# Mutating a minibinder against a GAF domain-containing protein

The target is a GAF domain-containing protein from Gammaproteobacteria.

Target sequence: MPFKQLANHQQDLTAELNAIAQQFGLHSLLIMESTPETMIVFAANQQPIYNAGDAGPKSVQPGCHELYCERVVDTQSPLLVADAAADEEWRGNEDLVKFGLGVYYGLPIMHRGEAIGTVCALNDKAFDFAEGEPSAIERLNQLKLRIEQLL

Starting binder sequence: GRPPTPEEKEALKKLEEYLKQAKELREKAKAGEFTLKDFLKLMHIEHEVYRLARRYPYVGKAPREEFDEIAREITIEWTKMQ

In silico complex, binder last:
Amino acid sequence: MPFKQLANHQQDLTAELNAIAQQFGLHSLLIMESTPETMIVFAANQQPIYNAGDAGPKSVQPGCHELYCERVVDTQSPLLVADAAADEEWRGNEDLVKFGLGVYYGLPIMHRGEAIGTVCALNDKAFDFAEGEPSAIERLNQLKLRIEQLL
Amino acid sequence: GRPPTPEEKEALKKLEEYLKQAKELREKAKAGEFTLKDFLKLMHIEHEVYRLARRYPYVGKAPREEFDEIAREITIEWTKMQ
């Protein structure tokens, strides 16, 4: 139940997601909870696609495509997709196909050696996550650490 | 077992090269010399290793597992320094 431990921080974390989105001009900033069969939006910046509480099935269900955040949880490693439309493995991704979100950077939230969720950004336009001081990569890495310190 | 195809031999060769690069990156991280450019390189080779593992699931299982462990170690250490 590690995400119950975060519930008291949801408003502060949402404010930080909004601040990061505004700072970098990124479409979506999400904190996702991972369960065995689903990915659940724990917190999201203000944008029209994802709302806290939204849930989607993982690809362990028949006919479901692998999600970006599912990959992060399964590998317990960061994922950077600079252009899903140009990537054979991501071209059919539903976030890209349905919403045009073909740009992704995500990090696992680790608790007691397990990836229990992700912190991530999605964008509908090309975006250089490494440019700037701090870069969006560095900023999201810092947010991951902050979340893990609250667990 | 059957002999590996030329494609499987090339995949193993690539995987061993990526493992070598990961070990070099780990040494940079231990020395406190790991940069954002190194992180981008790590993410690139991690993606390529993942593609090899999906394409050739029975090729190089041990070096793939070693690569994944090293990449995770690097990411944990570098993220803590941010």
């Amino acid at each position: 139940m590690p995400f119950k431990q975060l519930a008291n921080h949801q408003q502060d974390l949402t404010a930080e997601l909004n601040a990061i989105a505004q700072q970098f001009g990124l479409h979506s900033l999400l904190i996702m909870e991972s369960t065995p069969e689903t990915m659940i939006v724990f917190a999201a910046n203000q944008q029209p696609i994802y709302n806290a509480g939204d849930a989607g099935p993982k690809s362990v269900q028949p006919g479901c495509h692998e999600l970006y955040c599912e990959r992060v949880v399964d590998t317990q490693s960061p994922l950077l997709v600079a252009d899903a439309a140009a990537d054979e493995e991501w071209r059919g991704n539903e976030d890209l196909v349905k919403f045009g979100l073909g740009v992704y950077y995500g990090l696992p939230i680790m608790h007691r050696g397990e990836a229990i969720g992700t912190v991530c950004a999605l964008n509908d336009k090309a975006f250089d996550f490494a440019e700037g001081e701090p870069s969006a990569i560095e900023r999201l890495n810092q947010l991951k650490l902050r979340i893990e310190q609250l667990l | 077992g059957r002999p590996p195809t030329p494609e499987e031999k090339e995949a193993l060769k690539k995987l061993e090269e990526y493992l070598k690069q990961a070990k070099e990156l780990r040494e940079k991280a231990k020395a406190g010399e790991f940069t954002l450019k190194d992180f981008l390189k790590l993410m690139h080779i991690e993606h390529e290793v993942y593609r090899l593992a999906r394409r050739y699931p029975y090729v190089g299982k041990a070096p793939r597992e070693e690569f994944d462990e090293i990449a995770r170690e690097i990411t944990i250490e570098w993220t803590k320094m941010q």

All structures and binding outcomes here are computed predictions, not measurements.

## 1. M43->R

For binding to the target, M43->R is predicted to be detrimental. In the starting design, M43 on binder helix 2 rests against target P78, L80 and Y105. The mutant has no reliable bound model, plausibly because this nonpolar patch cannot accommodate a charge.

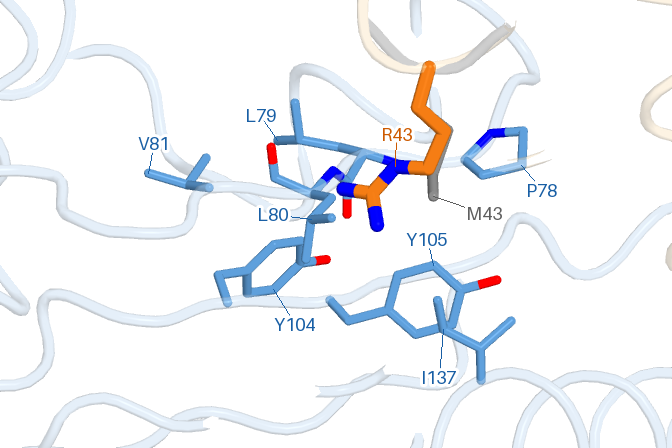
M43->R overlaid on the earlier pose, with the old side chain gray, the new one orange and target residues, including P78, L80 and Y105, blue. Here and below, any dashes link polar atoms that lie close in one sampled model; the text follows the consensus of the predictions, so the two can differ.

## 2. L36->Y

As a result of L36->Y, predicted affinity decreases. The helix 2 leucine lies against target A130 and I137, whereas the mutant cannot be placed with confidence. Tyrosine may be too bulky here.

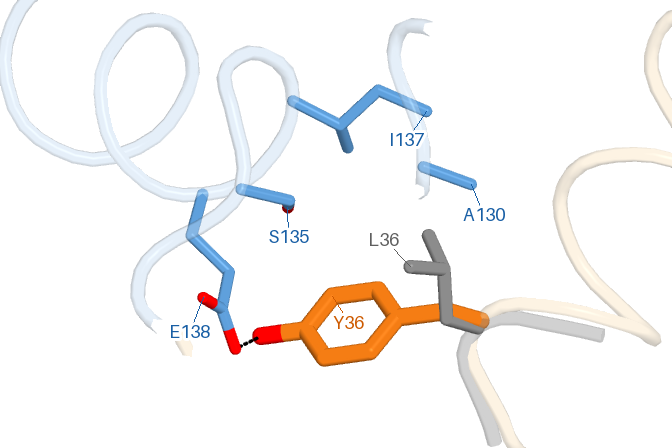
L36->Y beside target A130, S135, I137 and E138.

## 3. E46->Q

Consider E46->Q: relative to the starting design, modelled affinity is greatly raised. Either side chain on helix 2 hydrogen-bonds to target S77, and contacts with target R71, Q76 and Y105 are lost elsewhere, so the contacts do not explain the gain. A neutral amide may cost less to shield from water than a carboxylate. This mutant becomes the best design so far.

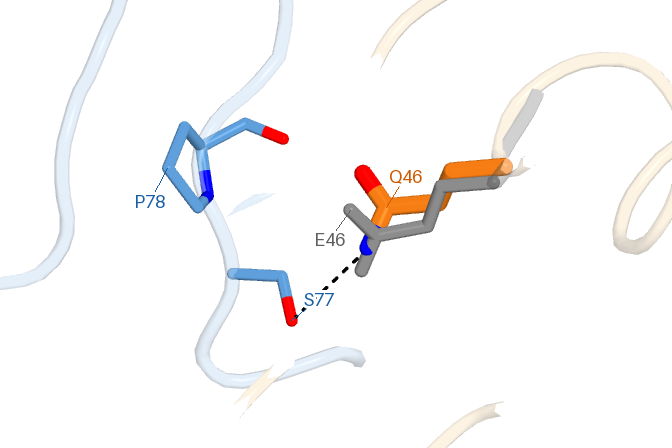
E46->Q beside target S77 and P78.

## 4. Y50->N + R54->V

Of the best design so far and the Y50->N + R54->V mutant, the better predicted binder is the former. On helix 2, Y50 leans on target T75, while R54 forms salt bridges with target E66 and E89. Both shorter replacements only graze the target, and either could be responsible.

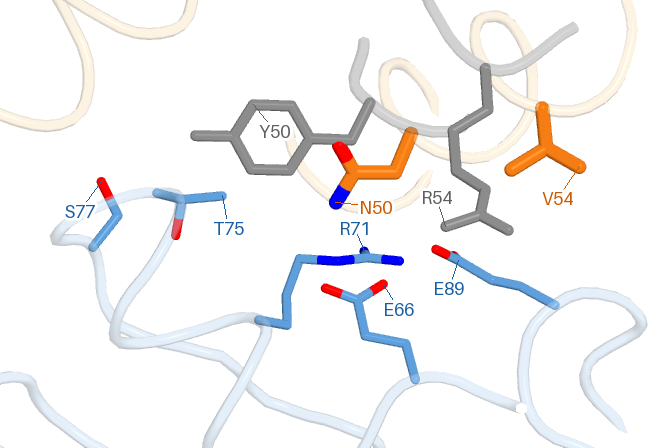
Y50->N + R54->V near target E66, R71, T75 and E89.

## 5. Q46->M + R54->Q

The Q46->M + R54->Q mutant shows sharply reduced binding in the prediction. Methionine gives up the hydrogen bond to target S77. Glutamine removes a positive charge near target R71, but also the salt bridges to target E66 and E89. The lost polar interactions probably outweigh any relief from repulsion.

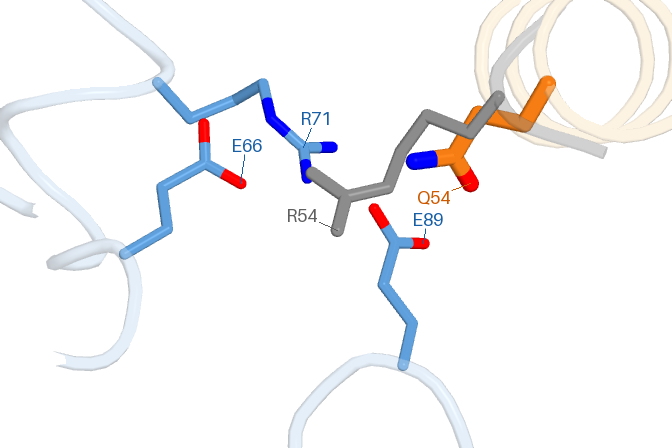
R54->Q near target E66, R71 and E89.

## 6. F39->I + Y50->R

For target binding, F39->I + Y50->R is computed to be highly detrimental. Helix 2 loses the rings of F39, which meets target P78, Y105 and I137, and Y50, which meets target T75. Arginine might be repelled by target R71, but the mutant's placement is uncertain and the two effects cannot be separated.

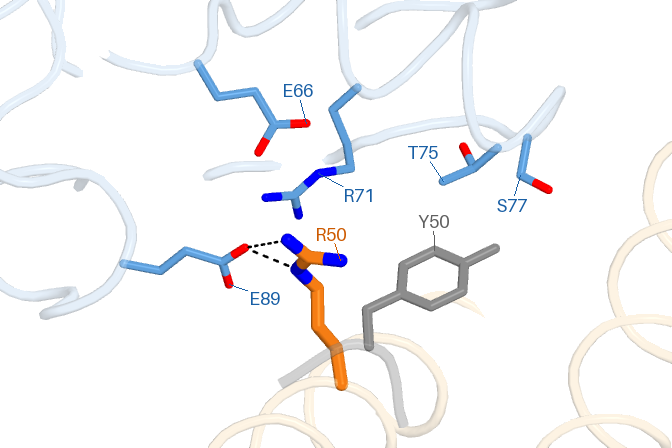
Y50->R near target R71, T75 and E89.

## 7. Q46->E + R54->H

With Q46->E + R54->H, expected affinity decreases steeply. The restored glutamate only brushes target S77, and histidine makes no lasting contact in place of arginine's salt bridges. Undoing the favorable mutation of mutant 3 probably accounts for some of the drop.

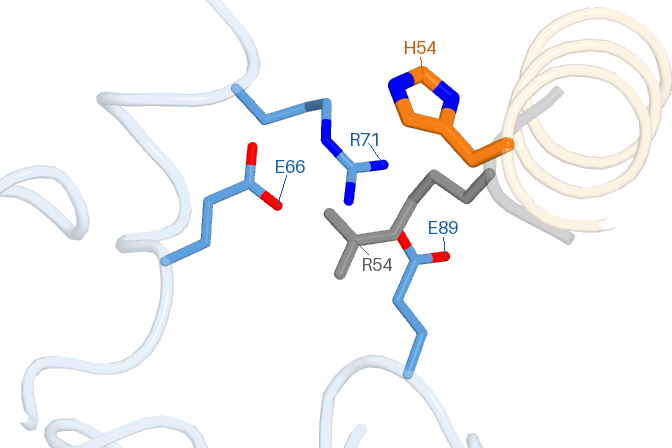
R54->H near target E66, R71 and E89.

## 8. L36->F

Consider L36->F: against the best design so far, predicted affinity is much lower. Replacing the leucine beside target A130 and I137 again leaves no dependable complex. Since phenylalanine lacks tyrosine's hydroxyl, the large, rigid ring is the likelier problem in both mutants.

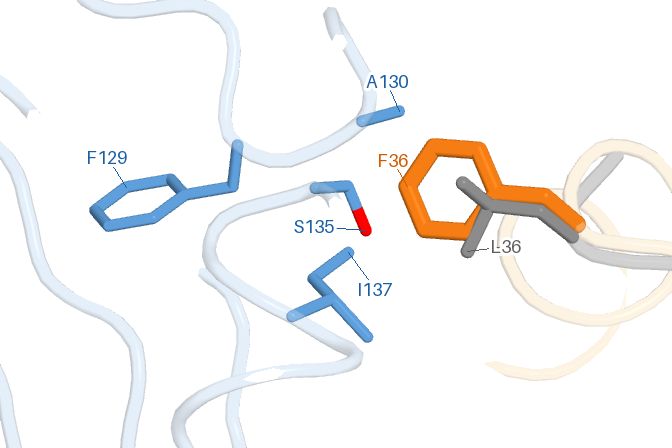
L36->F overlaid on the earlier pose, near target F129, A130, S135 and I137.

## 9. F39->Q + R51->Y

Between the F39->Q + R51->Y mutant and the best design so far, the latter is by far the better modelled binder. Glutamine loses target I137 and scarcely reaches target P78 and Y105, while binder position 51 skims target E88 and E89 either way. Binder W78 and T79 also lose contacts. Weaker nonpolar packing is a likely cause, though neither mutation is tested alone.

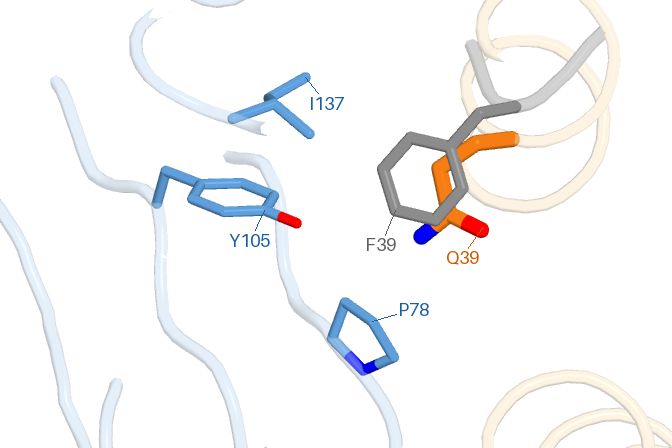
F39->Q beside target P78, Y105 and I137.

## 10. Q82->N

The Q82->N mutant shows reduced predicted binding. At the binder's C-terminus, Q82 sits against target N141 and makes a backbone hydrogen bond with target Q142. Asparagine, one carbon shorter, keeps only glancing contacts, suggesting that reach matters.

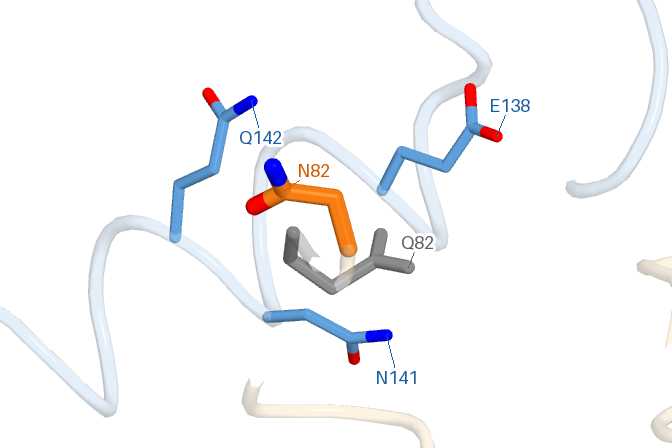
Q82->N beside target E138, N141 and Q142.

## 11. R72->H

For binding, R72->H is expected to be detrimental. On binder helix 3, arginine lightly touches target T75, Q76 and S77, and histidine still brushes the latter two. Such marginal contacts offer no clear explanation.

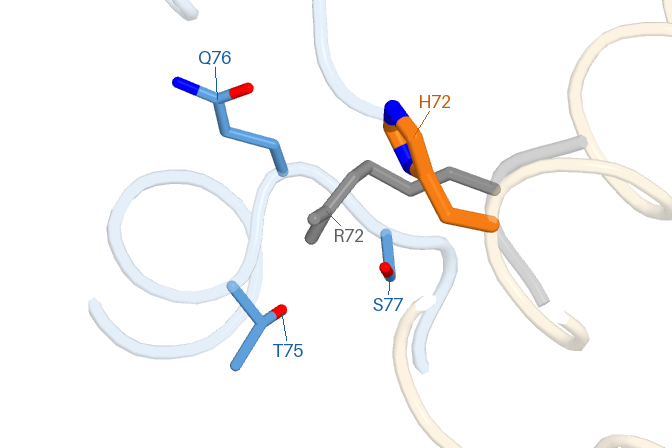
R72->H near target T75, Q76 and S77.

## 12. R51->K + R72->N

As a result of R51->K + R72->N, computed affinity decreases. Both arginines touch the target only faintly, and their replacements touch it less. Although some packing is gained, binder H47 loses its hydrogen bond to target D87, binder R54 its salt bridge to target E66, and binder T75 its contact with target P78. The harm may therefore be indirect.

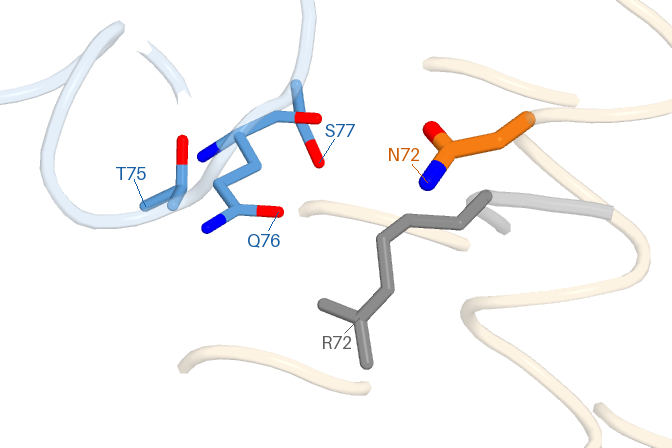
R72->N near target T75, Q76 and S77.

## 13. Q82->K

Consider Q82->K: relative to the best design so far, modelled affinity is lowered. Lysine keeps the backbone bond to target Q142 and adds a salt bridge with target E138, but leaves target N141. Asparagine also loosens the N141 contact, so it may be worth more than the new ion pair.

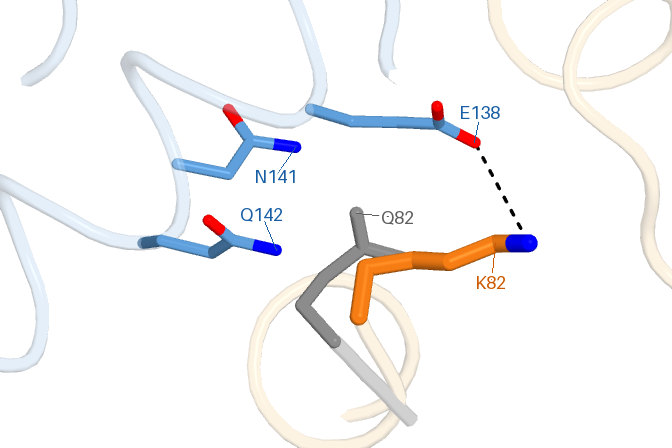
Q82->K beside target E138, N141 and Q142.

## 14. E16->K + F39->I

Of the best design so far and the E16->K + F39->I mutant, the far better predicted binder is the mutant. Both mutations are carried forward alongside E46->Q.

Position 16, on binder helix 1, has no stable target contact before or after. Isoleucine keeps only target P78 among phenylalanine's partners, but binder M43 now reaches target L79 and Y105, and binder H47 settles against target D87. Binder Q82 loses its backbone bond to target Q142. The smaller side chain may let helix 2 seat better, and lysine may act through overall charge, but neither can be credited alone. F39->I is evidently acceptable here, which casts suspicion on Y50->R in mutant 6.

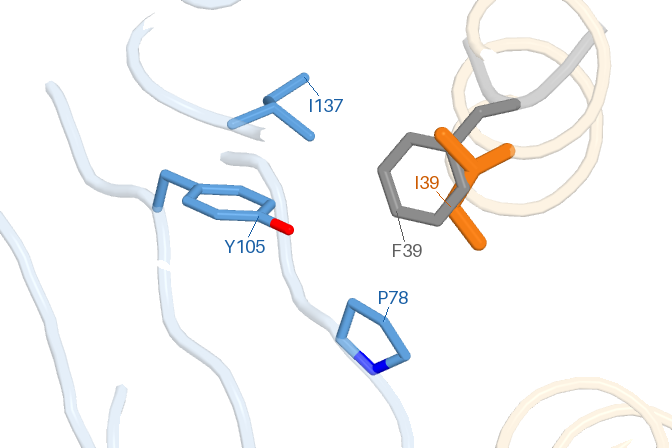
F39->I beside target P78, Y105 and I137.

## 15. H47->E + R72->T

The H47->E + R72->T mutant shows greatly reduced computed binding. In the best design so far, binder H47 hydrogen-bonds to target D87, while binder R72 rests on target Q76 and makes a backbone hydrogen bond with target S77. No trustworthy arrangement emerges for the mutant, perhaps because glutamate and target D87 repel each other.

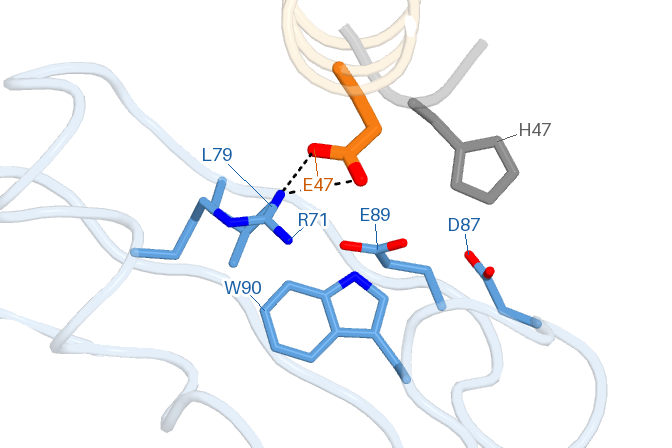
H47->E near target R71, D87, E89 and W90.

## 16. L36->K + M43->F

For binding to the target, L36->K + M43->F is predicted to be strongly detrimental. Lysine trades packing against target A130 and I137 for a salt bridge to target E133 and a hydrogen bond to the backbone of target G132. Phenylalanine keeps methionine's partners, but binder I39, H47 and T75 lose packing. The new polar bonds apparently cannot make up for a poorer fit.

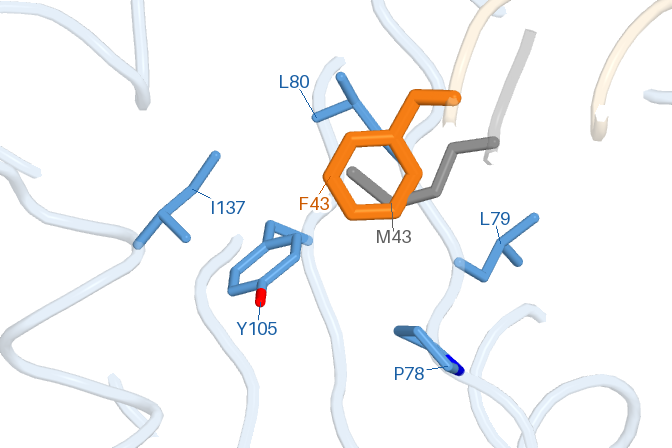
M43->F beside target P78, L79, L80 and Y105.

## 17. D68->H

As a result of D68->H, expected affinity falls sharply. The helix 3 aspartate only grazes target T75, and histidine has no persistent contact. Binder R72 loses its backbone hydrogen bond with target S77, which may contribute, but the size of the drop is not well explained.

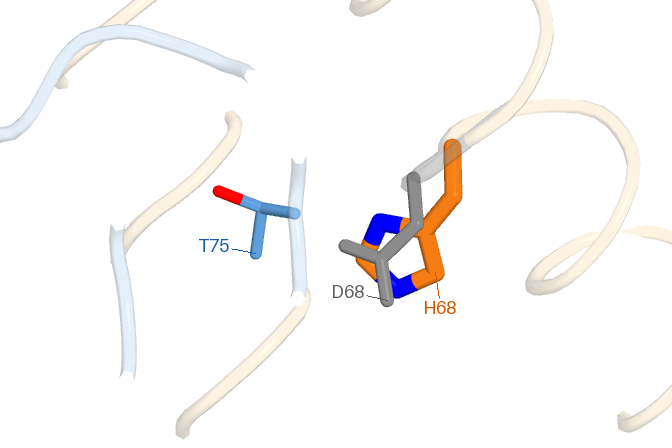
D68->H near target T75.

## What this target wants from a binder

The best design overall is mutant 14, carrying E16->K + F39->I + E46->Q. It has a confidently modelled interface and is predicted to bind far better than the starting design.

Final sequence: GRPPTPEEKEALKKLKEYLKQAKELREKAKAGEFTLKDILKLMHIQHEVYRLARRYPYVGKAPREEFDEIAREITIEWTKMQ

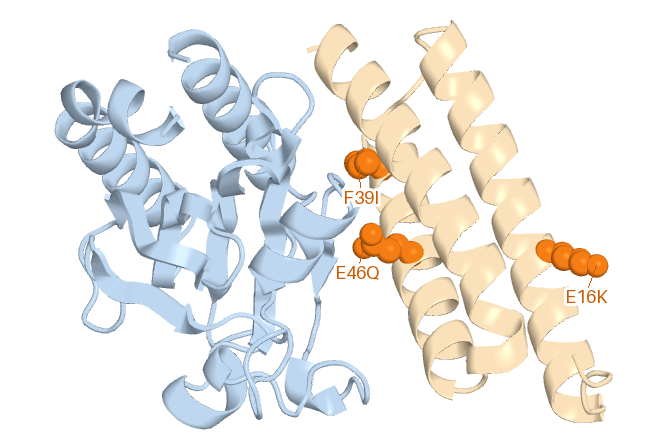
The final complex, with the target pale blue, the binder pale orange and side chains that differ from the start as orange spheres.

The predictions favor nonpolar, nonaromatic side chains early in binder helix 2: L36 and L40 at target A130, I39 at target P78, and M43 across target P78, L79, L80 and Y105. Further along, they favor H47 bonding to target D87 and the Y50 ring against target R71 and T75. Neutral glutamine is preferred at binder position 46, although it is not a main contact in the final complex.

On binder helix 3, A71 and R72 make backbone hydrogen bonds with target S77, while the binder's T75, W78 and T79 supply packing. At binder position 82, the predictions favor a glutamine that reaches target N141.

In the binder, they disfavor aromatic rings at 36, arginine at 43, glutamate at 46, histidine at 68 or 72, and asparagine or lysine at 82. Lysine at 36, glutamine at 39, glutamate at 47 and replacements of Y50 or R54 also look unfavorable, though that evidence comes only from paired mutations.